A nanobody against a Bacteroidota PIN domain-containing protein

On this PIN domain-containing protein from Bacteroidota, the nanobody covers a surface of helices and a neighbouring strand, where hydrophobic side chains lie among charged ones. All structures and binding outcomes here come from computation, not measurement.

Target sequence: MVKSKSIRLIIDSNLWIGFIISNNLNKLDSYIYSNNTRIIFSAALVRELRRTGTKPKLQKYFERYSIDLILQKFDKYIDFHEVISKVNVCRDPNDDFLLALAKDAKADFLITGDKDLLTLKVFEKTKIVTFQAFDQLTAN

Starting nanobody: QVQLQESGGGLVQPGGSLRLSCAASGTDKLSVYMGWYRQAPGKERELVASITSSGRTKYAESVEGRFTISRDNVKNTLYLQMNSLKPEDTAMYYCRDIINGSWGQGTQVTVSS

The two are predicted to dock like this:
């Protein structure tokens, strides 16, 4: 029996927010439910999304798609990781946190629109790509 | 907001068993990511076991095979079944909502002859 290899990916908070605002969370369905994907979260990433959802302009979108509802929807495909590594590469400490998570969780992809992160292209074994590039690379 | 109350600690002989419970109030559901931590005297607080809402578990190497974490989503209660207890398991045990960062007050487990 051939064993499927899971793709381990981190989606940055801005991309999560974008999917929530645009009501396009279903664009992730094929990647997540296929059992070939593990979505990496940390508690800090979840808390960041919760804090963003309290902003007045965004509250209506997060009432429909709260981060807790998203975590419940994709529960079987989410892997929570604690971050132990310290990374001092980026100007923004929040970007360094994502790289540290990628290192500790052995992520295959970090999906982001952040130009500072995208300029790195690769961090250790993690490819840093846009969602469009990720979609093309995974050939579904 | 979320309040966590541990119970079930106590004094037990080596090789014995205890079952810890953690009741959650101030919420209608346990967090999607819950855990048990412990802190022995003079040591840092360490993760013992964690569980997701779907039942996926992780264990510290020192307790794997002896401890079992579980959750009852109807009763909003987290459990830790501790078997084959050793003196090195002596610690204050804490329930944690890992997403929210909330801690319980702790329950003492003492393993001694």
């Amino acid at each position: 029996m051939v064993k499927s290899k899971s793709i381990r990916l981190i989606i940055d908070s801005n991309l999560w927010i974008g999917f929530i605002i645009s009501n396009n969370l279903n664009k992730l369905d094929s990647y997540i439910y296929s059992n070939n994907t593990r979505i990496i979260f940390s508690a800090a990433l979840v808390r960041e999304l919760r804090r963003t959802g309290t902003k007045p302009k965004l509250q209506k979108y997060f009432e429909r798609y709260s981060i807790d509802l998203i975590l419940q929807k994709f529960d079987k495909y989410i892997d929570f990781h604690e971050v132990i590594s310290k990374v001092n590469v980026c100007r923004d400490p929040n970007d360094d946190f994502l790289l540290a998570l990628a290192k500790d969780a052995k992520a295959d992809f970090l999906i982001t629109g952040d130009k500072d992160l995208l300029t790195l292209k690769v961090f250790e074994k993690t490819k840093i790509v846009t969602f469009q590039a990720f979609d093309q690379l995974t050939a579904n | 907001q979320v309040q966590l109350q541990e119970s079930g600690g106590g004094l037990v002989q080596p090789g014995g068993s205890l079952r810890l419970s953690c009741a959650a109030s101030g919420t209608d559901k346990l967090s999607v990511y819950m855990g048990w931590y412990r802190q022995a005297p003079g040591k840092e607080r360490e993760l013992v076991a964690s569980i997701t809402s779907s039942g996926r578990t992780k264990y510290a190497e020192s307790v794997e095979g002896r401890f079992t974490i579980s959750r009852d989503n109807v009763k909003n209660t987290l459990y830790l079944q501790m078997n084959s207890l050793k003196p090195e398991d002596t610690a204050m045990y804490y329930c944690r909502d890992i997403i929210n960062g909330s801690w319980g007050q702790g329950t003492q487990v003492t393993v001694s002859s």

Numbering runs sequentially along each chain, not by an antibody scheme, and residues are the nanobody's unless marked as the target's. Initially, V32 and Y33 in CDR1 rest against target L71 and F80 respectively, while I99 in CDR3 meets target V46, R50 and F80. In CDR2, S53 and S54 hydrogen-bond to target D75, and K58 pairs with target D79. Each step modifies the working design, the best sequence so far.

Q: What do K29->R in CDR1 and S54->F in CDR2 do?

A: Predicted binding is reduced. K29 only grazes target Q72, whereas S54 sits against target D75 and K76. Phenylalanine may suit that charged spot poorly, but the variant cannot be placed reliably, so its contacts are unknown.

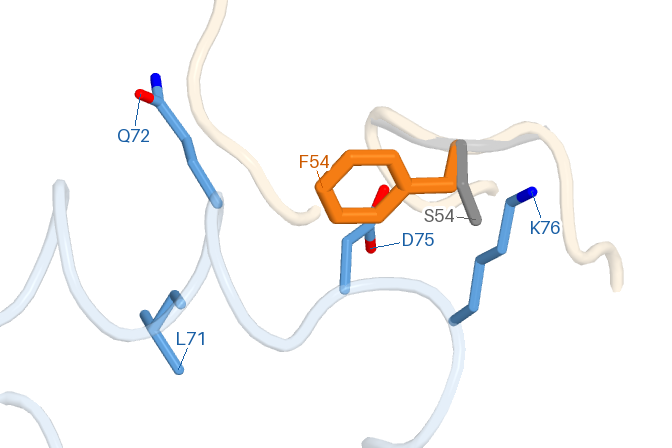
S54->F overlaid on the earlier pose near target D75 and K76, with the old side chain gray, the new orange and target residues blue. Each close-up shows one of several predicted models, with close polar atoms joined by dashes; the text goes by what most predictions agree on, which may be fewer bonds.

Q: How does S54->L fare together with I99->R?

A: The variant is predicted to bind much more weakly. Its arrangement is uncertain, but arginine plausibly spoils the hydrophobic fit of I99 against target V46 and F80. Leucine also removes a hydroxyl beside target D75.

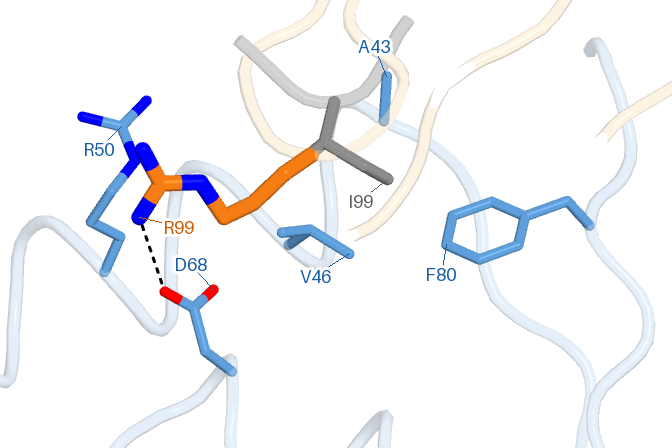
I99->R with target V46, R50 and F80.

Q: What follows from Y33->W and I99->N?

A: Predicted binding is reduced. Both original residues touch target F80, which a bulkier ring and a polar amide may cover less well. No dependable structure supports either explanation.

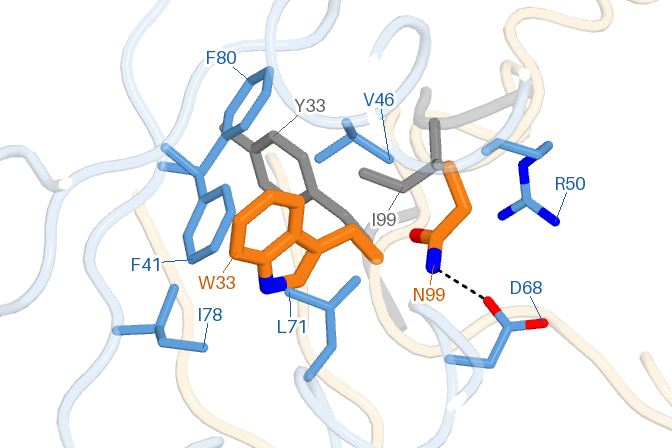
Y33->W and I99->N among target V46, L71, I78 and F80.

Q: What about Y33->K with R56->K in CDR2?

A: Predicted binding is greatly reduced, and the complex is poorly defined. Position 33 loses the ring that lies on target F80, while position 56 keeps a positive charge that may be unwelcome near target R38.

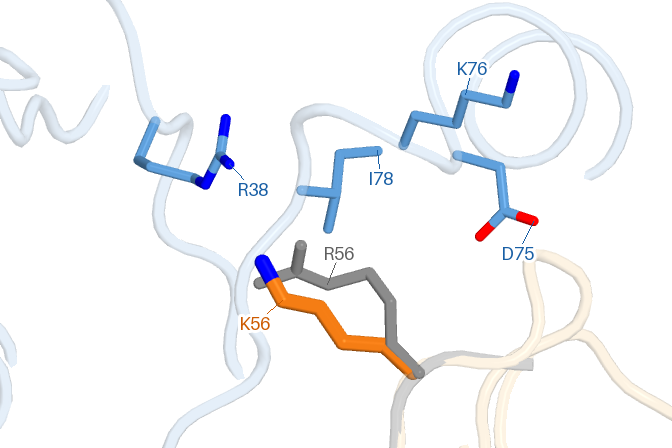
R56->K overlaid on the earlier pose, near target R38 and D75.

Q: How does the nanobody respond to Y33->D and S54->R?

A: It is predicted to bind far more weakly. The new contacts are unclear, but burying aspartate against target F80 would probably be costly, whatever arginine might gain near target D75.

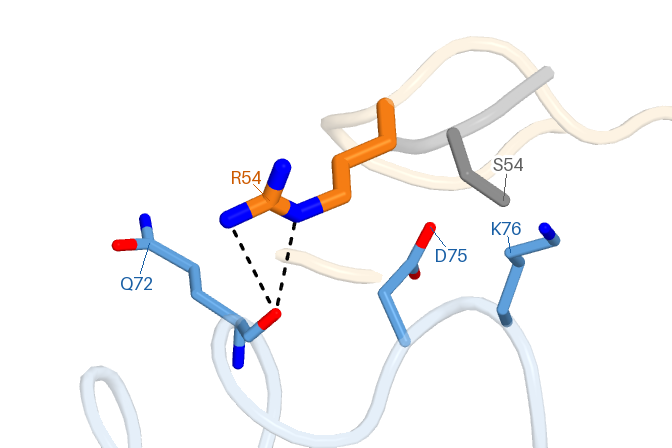
S54->R beside target Q72, D75 and K76.

Q: What is the effect of Y33->V with R56->Q?

A: Predicted binding is sharply reduced, with no trustworthy placement. Glutamine removes the like charge near target R38, but valine, although hydrophobic, may be too short to replace the ring on target F80.

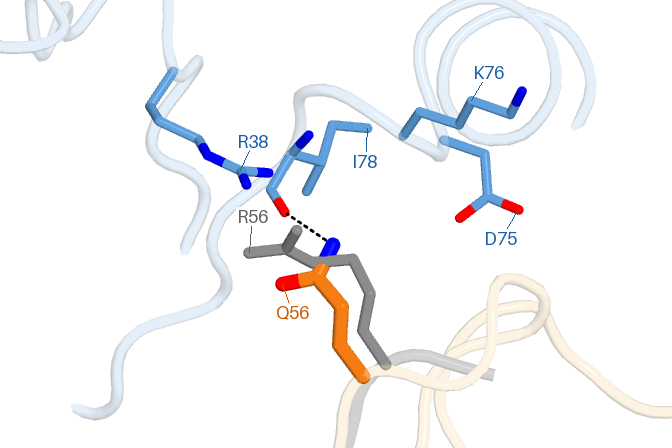
R56->Q with target R38, D75, K76 and I78.

Q: What happens when S54->R and I99->N are combined?

A: Predicted binding is greatly reduced. Each has appeared in an unfavourable pair already, though neither is tested alone. Losing hydrophobic contact with target V46 and F80 is a possible cause that the uncertain structure cannot confirm.

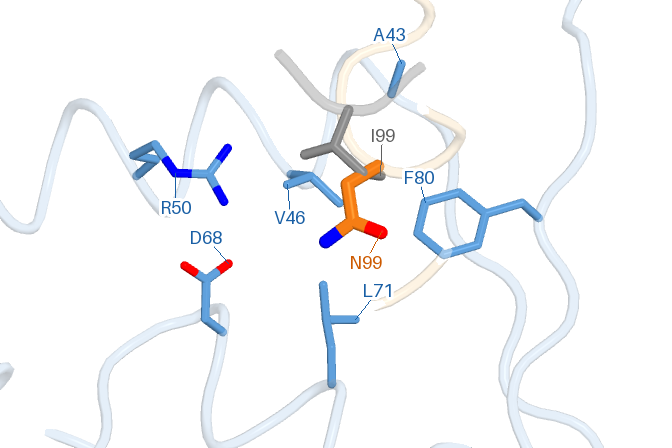
I99->N near target V46, L71 and F80.

Q: How do K58->Q and the CDR3 substitution I98->V perform?

A: This variant is predicted to bind more weakly. Glutamine cannot keep the salt bridge from K58 to target D79, while I98 merely brushes target A43 and R47. The lost charge seems the likelier cause, although the new geometry is unresolved.

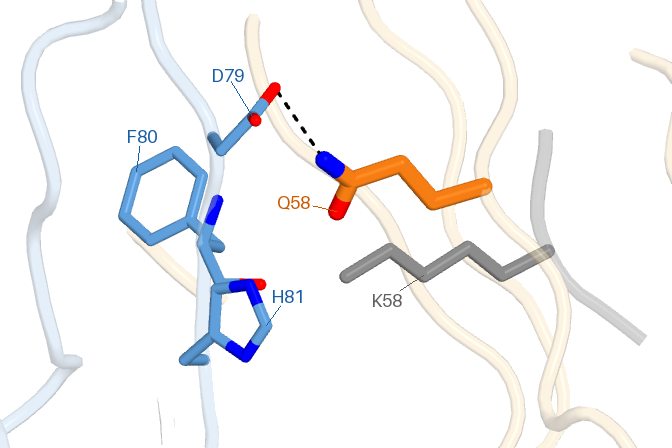
K58->Q beside target D79, F80 and H81.

Q: What comes of Y33->F with I99->V?

A: Predicted binding is improved, and both enter the working design. F33 keeps the contact with target F80 and adds target D75 and I78. V99 leaves target R47 and R50 but retains target V46 and F80 and reaches target L71. Nearby, T52 gains a hydrogen bond to target D75, while K58 loses its bond to the target backbone. Slightly smaller nonpolar side chains may let the loops settle more snugly, though neither substitution can be credited alone.

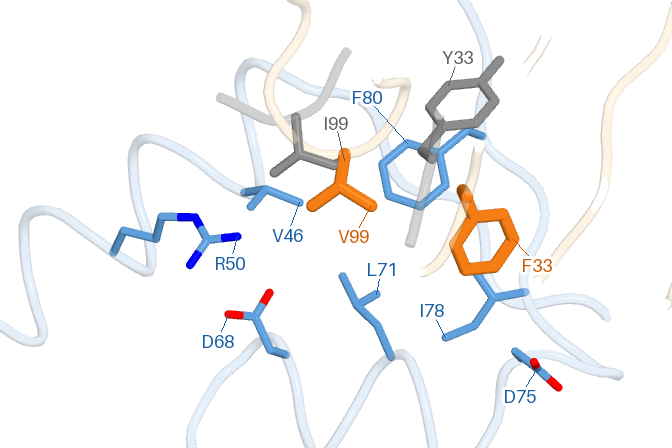
Y33->F and I99->V among target V46, L71, I78 and F80.

Q: What do F33->N and the CDR3 substitution N100->S bring?

A: Predicted binding is greatly reduced. The ring on target I78 and F80 is removed, and serine may be too short for the hydrogen bond N100 makes with target R50. The replacements cannot be located with confidence.

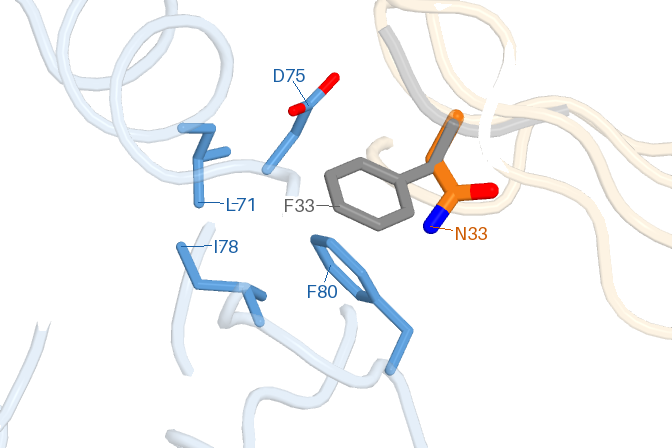
F33->N with target L71, D75, I78 and F80.

Q: How does S54->K fare with I98->D?

A: The variant is predicted to bind more tightly and becomes the working design. Where S54 hydrogen-bonds to target D75, K54 lies along target Q72 and D75 and bonds to the former's backbone. D98 touches target F80, as I98 does. Elsewhere, F33 reaches target L71, and framework R45 replaces R96 in a salt bridge with target E82. Lysine's reach and charge may suit this helix, but the contacts show no clear role for aspartate.

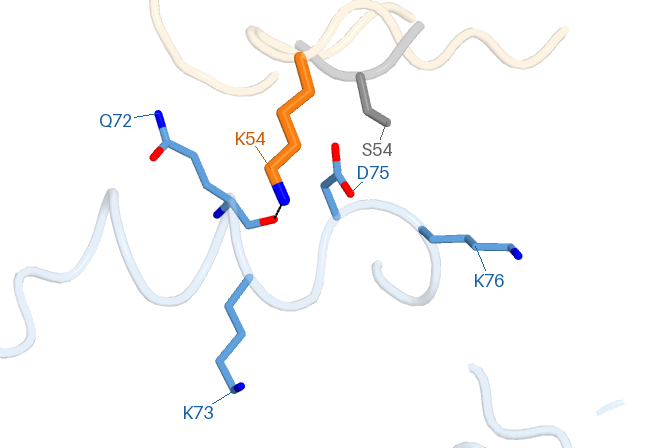
S54->K beside target Q72, K73, D75 and K76.

Q: What results from K54->S and D98->E?

A: Predicted binding is reduced, so K54 and D98 stay. Serine recovers its hydrogen bonding to target D75 but gives up target Q72, and R56 loses its salt bridge to target D75. E98 still touches target F80. This suggests that lysine matters, without isolating it.

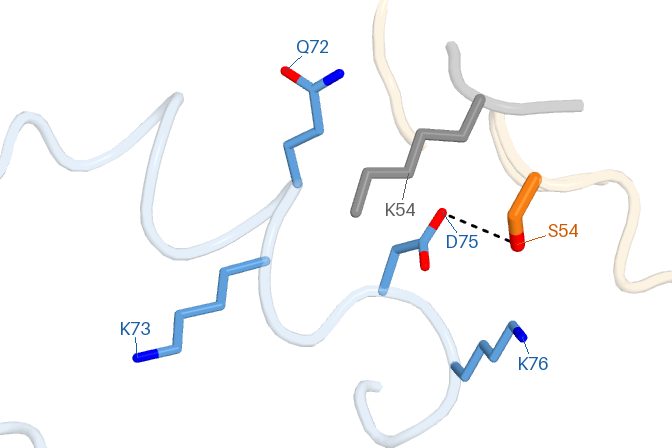
K54->S beside target Q72, K73, D75 and K76.

Q: What about T52->Q in CDR2 with R96->Y in CDR3?

A: The pair is predicted to bind much more weakly, in no well-defined orientation. T52 fits against target D75 and hydrogen-bonds to it, so glutamine may be too long. R96 only skims target A43 and E82, but its replacement could also contribute.

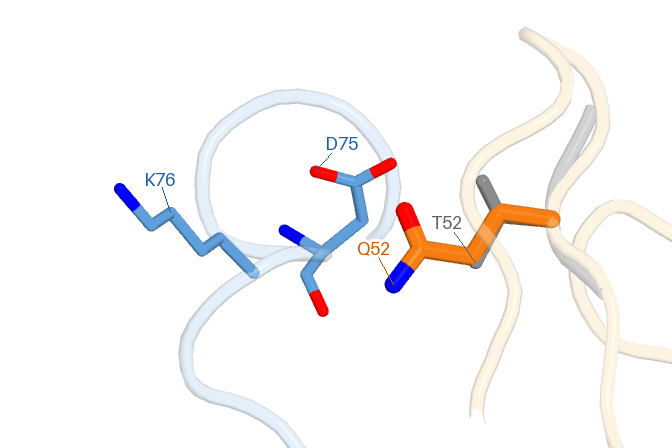
T52->Q overlaid on the earlier pose, by target D75 and K76.

Q: How do F33->P and V99->Y affect the design?

A: Predicted binding is sharply reduced. Both original residues cover target L71 and F80. Proline may distort CDR1 and tyrosine may overcrowd the patch, though no reliable structure shows this.

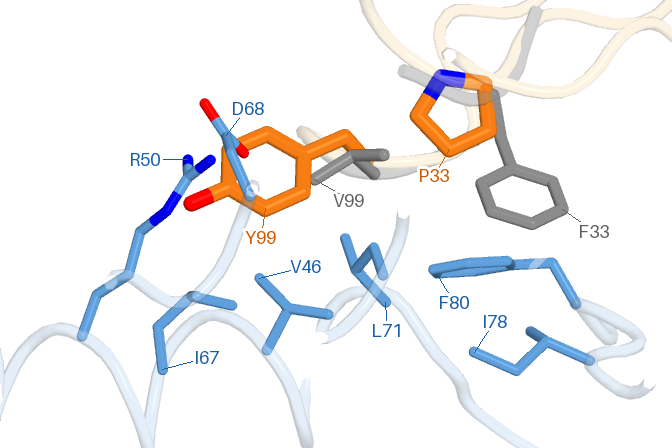
F33->P and V99->Y overlaid on the earlier pose, with target V46, L71 and F80.

Q: What follows from F33->H and K54->D?

A: Predicted binding is greatly reduced. H33 retains target F80 but loses target L71, D75 and I78. D54 touches target K76 yet puts negative charge beside target D75, and T52 loses its hold there. Thinner packing and repulsion probably both contribute.

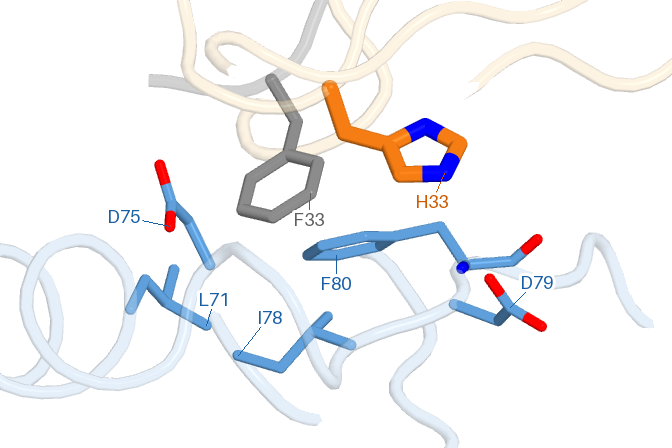
F33->H with target L71, D75, I78 and F80.

Q: What do S53->R in CDR2 and G101->A in CDR3 do?

A: Predicted binding is reduced. S53 hardly reaches target Q72, whereas R53 hydrogen-bonds to it and forms a salt bridge with target D68. Position 101 grazes target A43 either way. These contacts do not explain the loss.

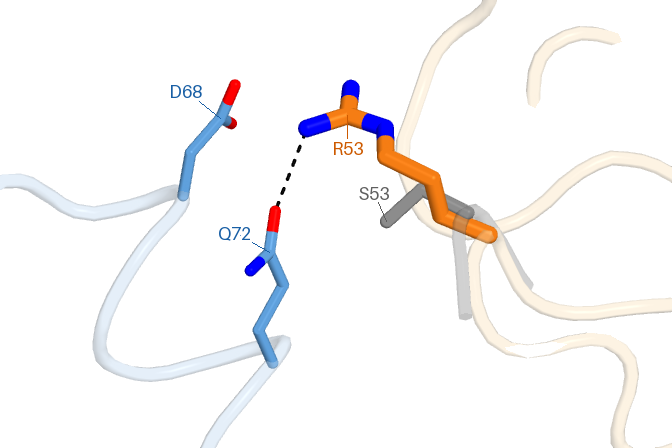
S53->R with target D68 and Q72.

Q: How does F33->Y fare alongside T52->E?

A: The variant is predicted to bind far more weakly, and its placement is uncertain. Glutamate replaces a hydrogen-bond partner of target D75 with a potentially repelling charge, and the restored tyrosine hydroxyl may hinder the ring's fit.

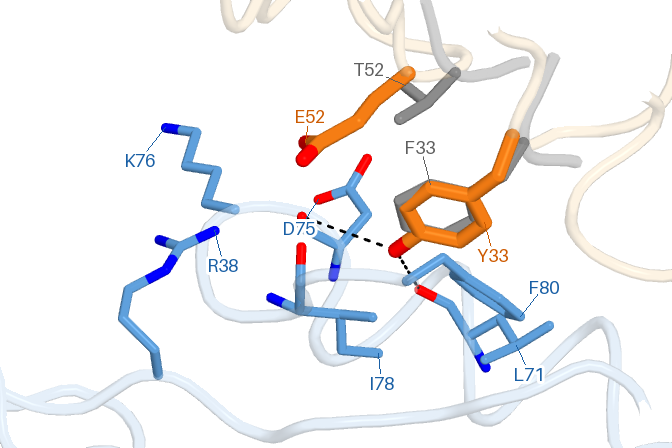
F33->Y and T52->E among target L71, D75, I78 and F80.

The best design carries Y33->F, S54->K, I98->D and I99->V, and is predicted to bind much more tightly than the starting nanobody, with a confidently modelled interface.

Final sequence: QVQLQESGGGLVQPGGSLRLSCAASGTDKLSVFMGWYRQAPGKERELVASITSKGRTKYAESVEGRFTISRDNVKNTLYLQMNSLKPEDTAMYYCRDDVNGSWGQGTQVTVSS

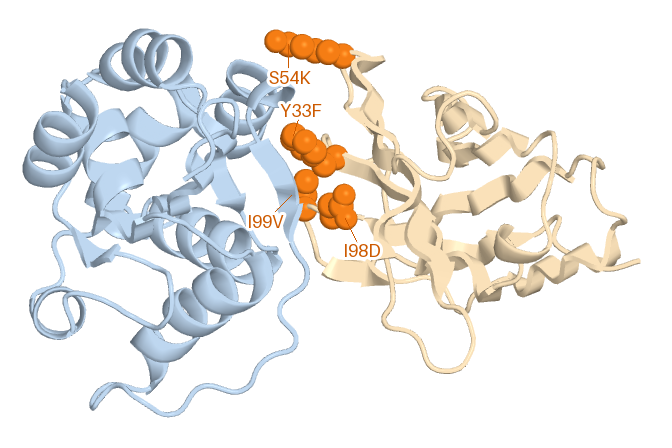
The whole final complex, with the target pale blue, the nanobody pale orange and the substituted side chains as orange spheres.

The predictions favor compact nonpolar coverage of target V46, L71, I78 and F80, supplied by phenylalanine at 33 and valine at 99, with V32 alongside. Around target Q72 and D75, they favor a small hydrogen-bond donor at 52 and long, positive side chains at 54 and 56. At the rim, K58 and R45 pair with target D79 and E82 respectively, and N100 hydrogen-bonds to target R50. Aspartate is accepted at 98, for unclear reasons.

The predictions disfavor variants with polar or non-aromatic residues at 33, bulky or polar ones at 99, acids beside target D75, or no positive charge at 58. An added salt bridge does not guarantee better predicted binding. Because the substitutions come in pairs, each preference at a single position remains an inference.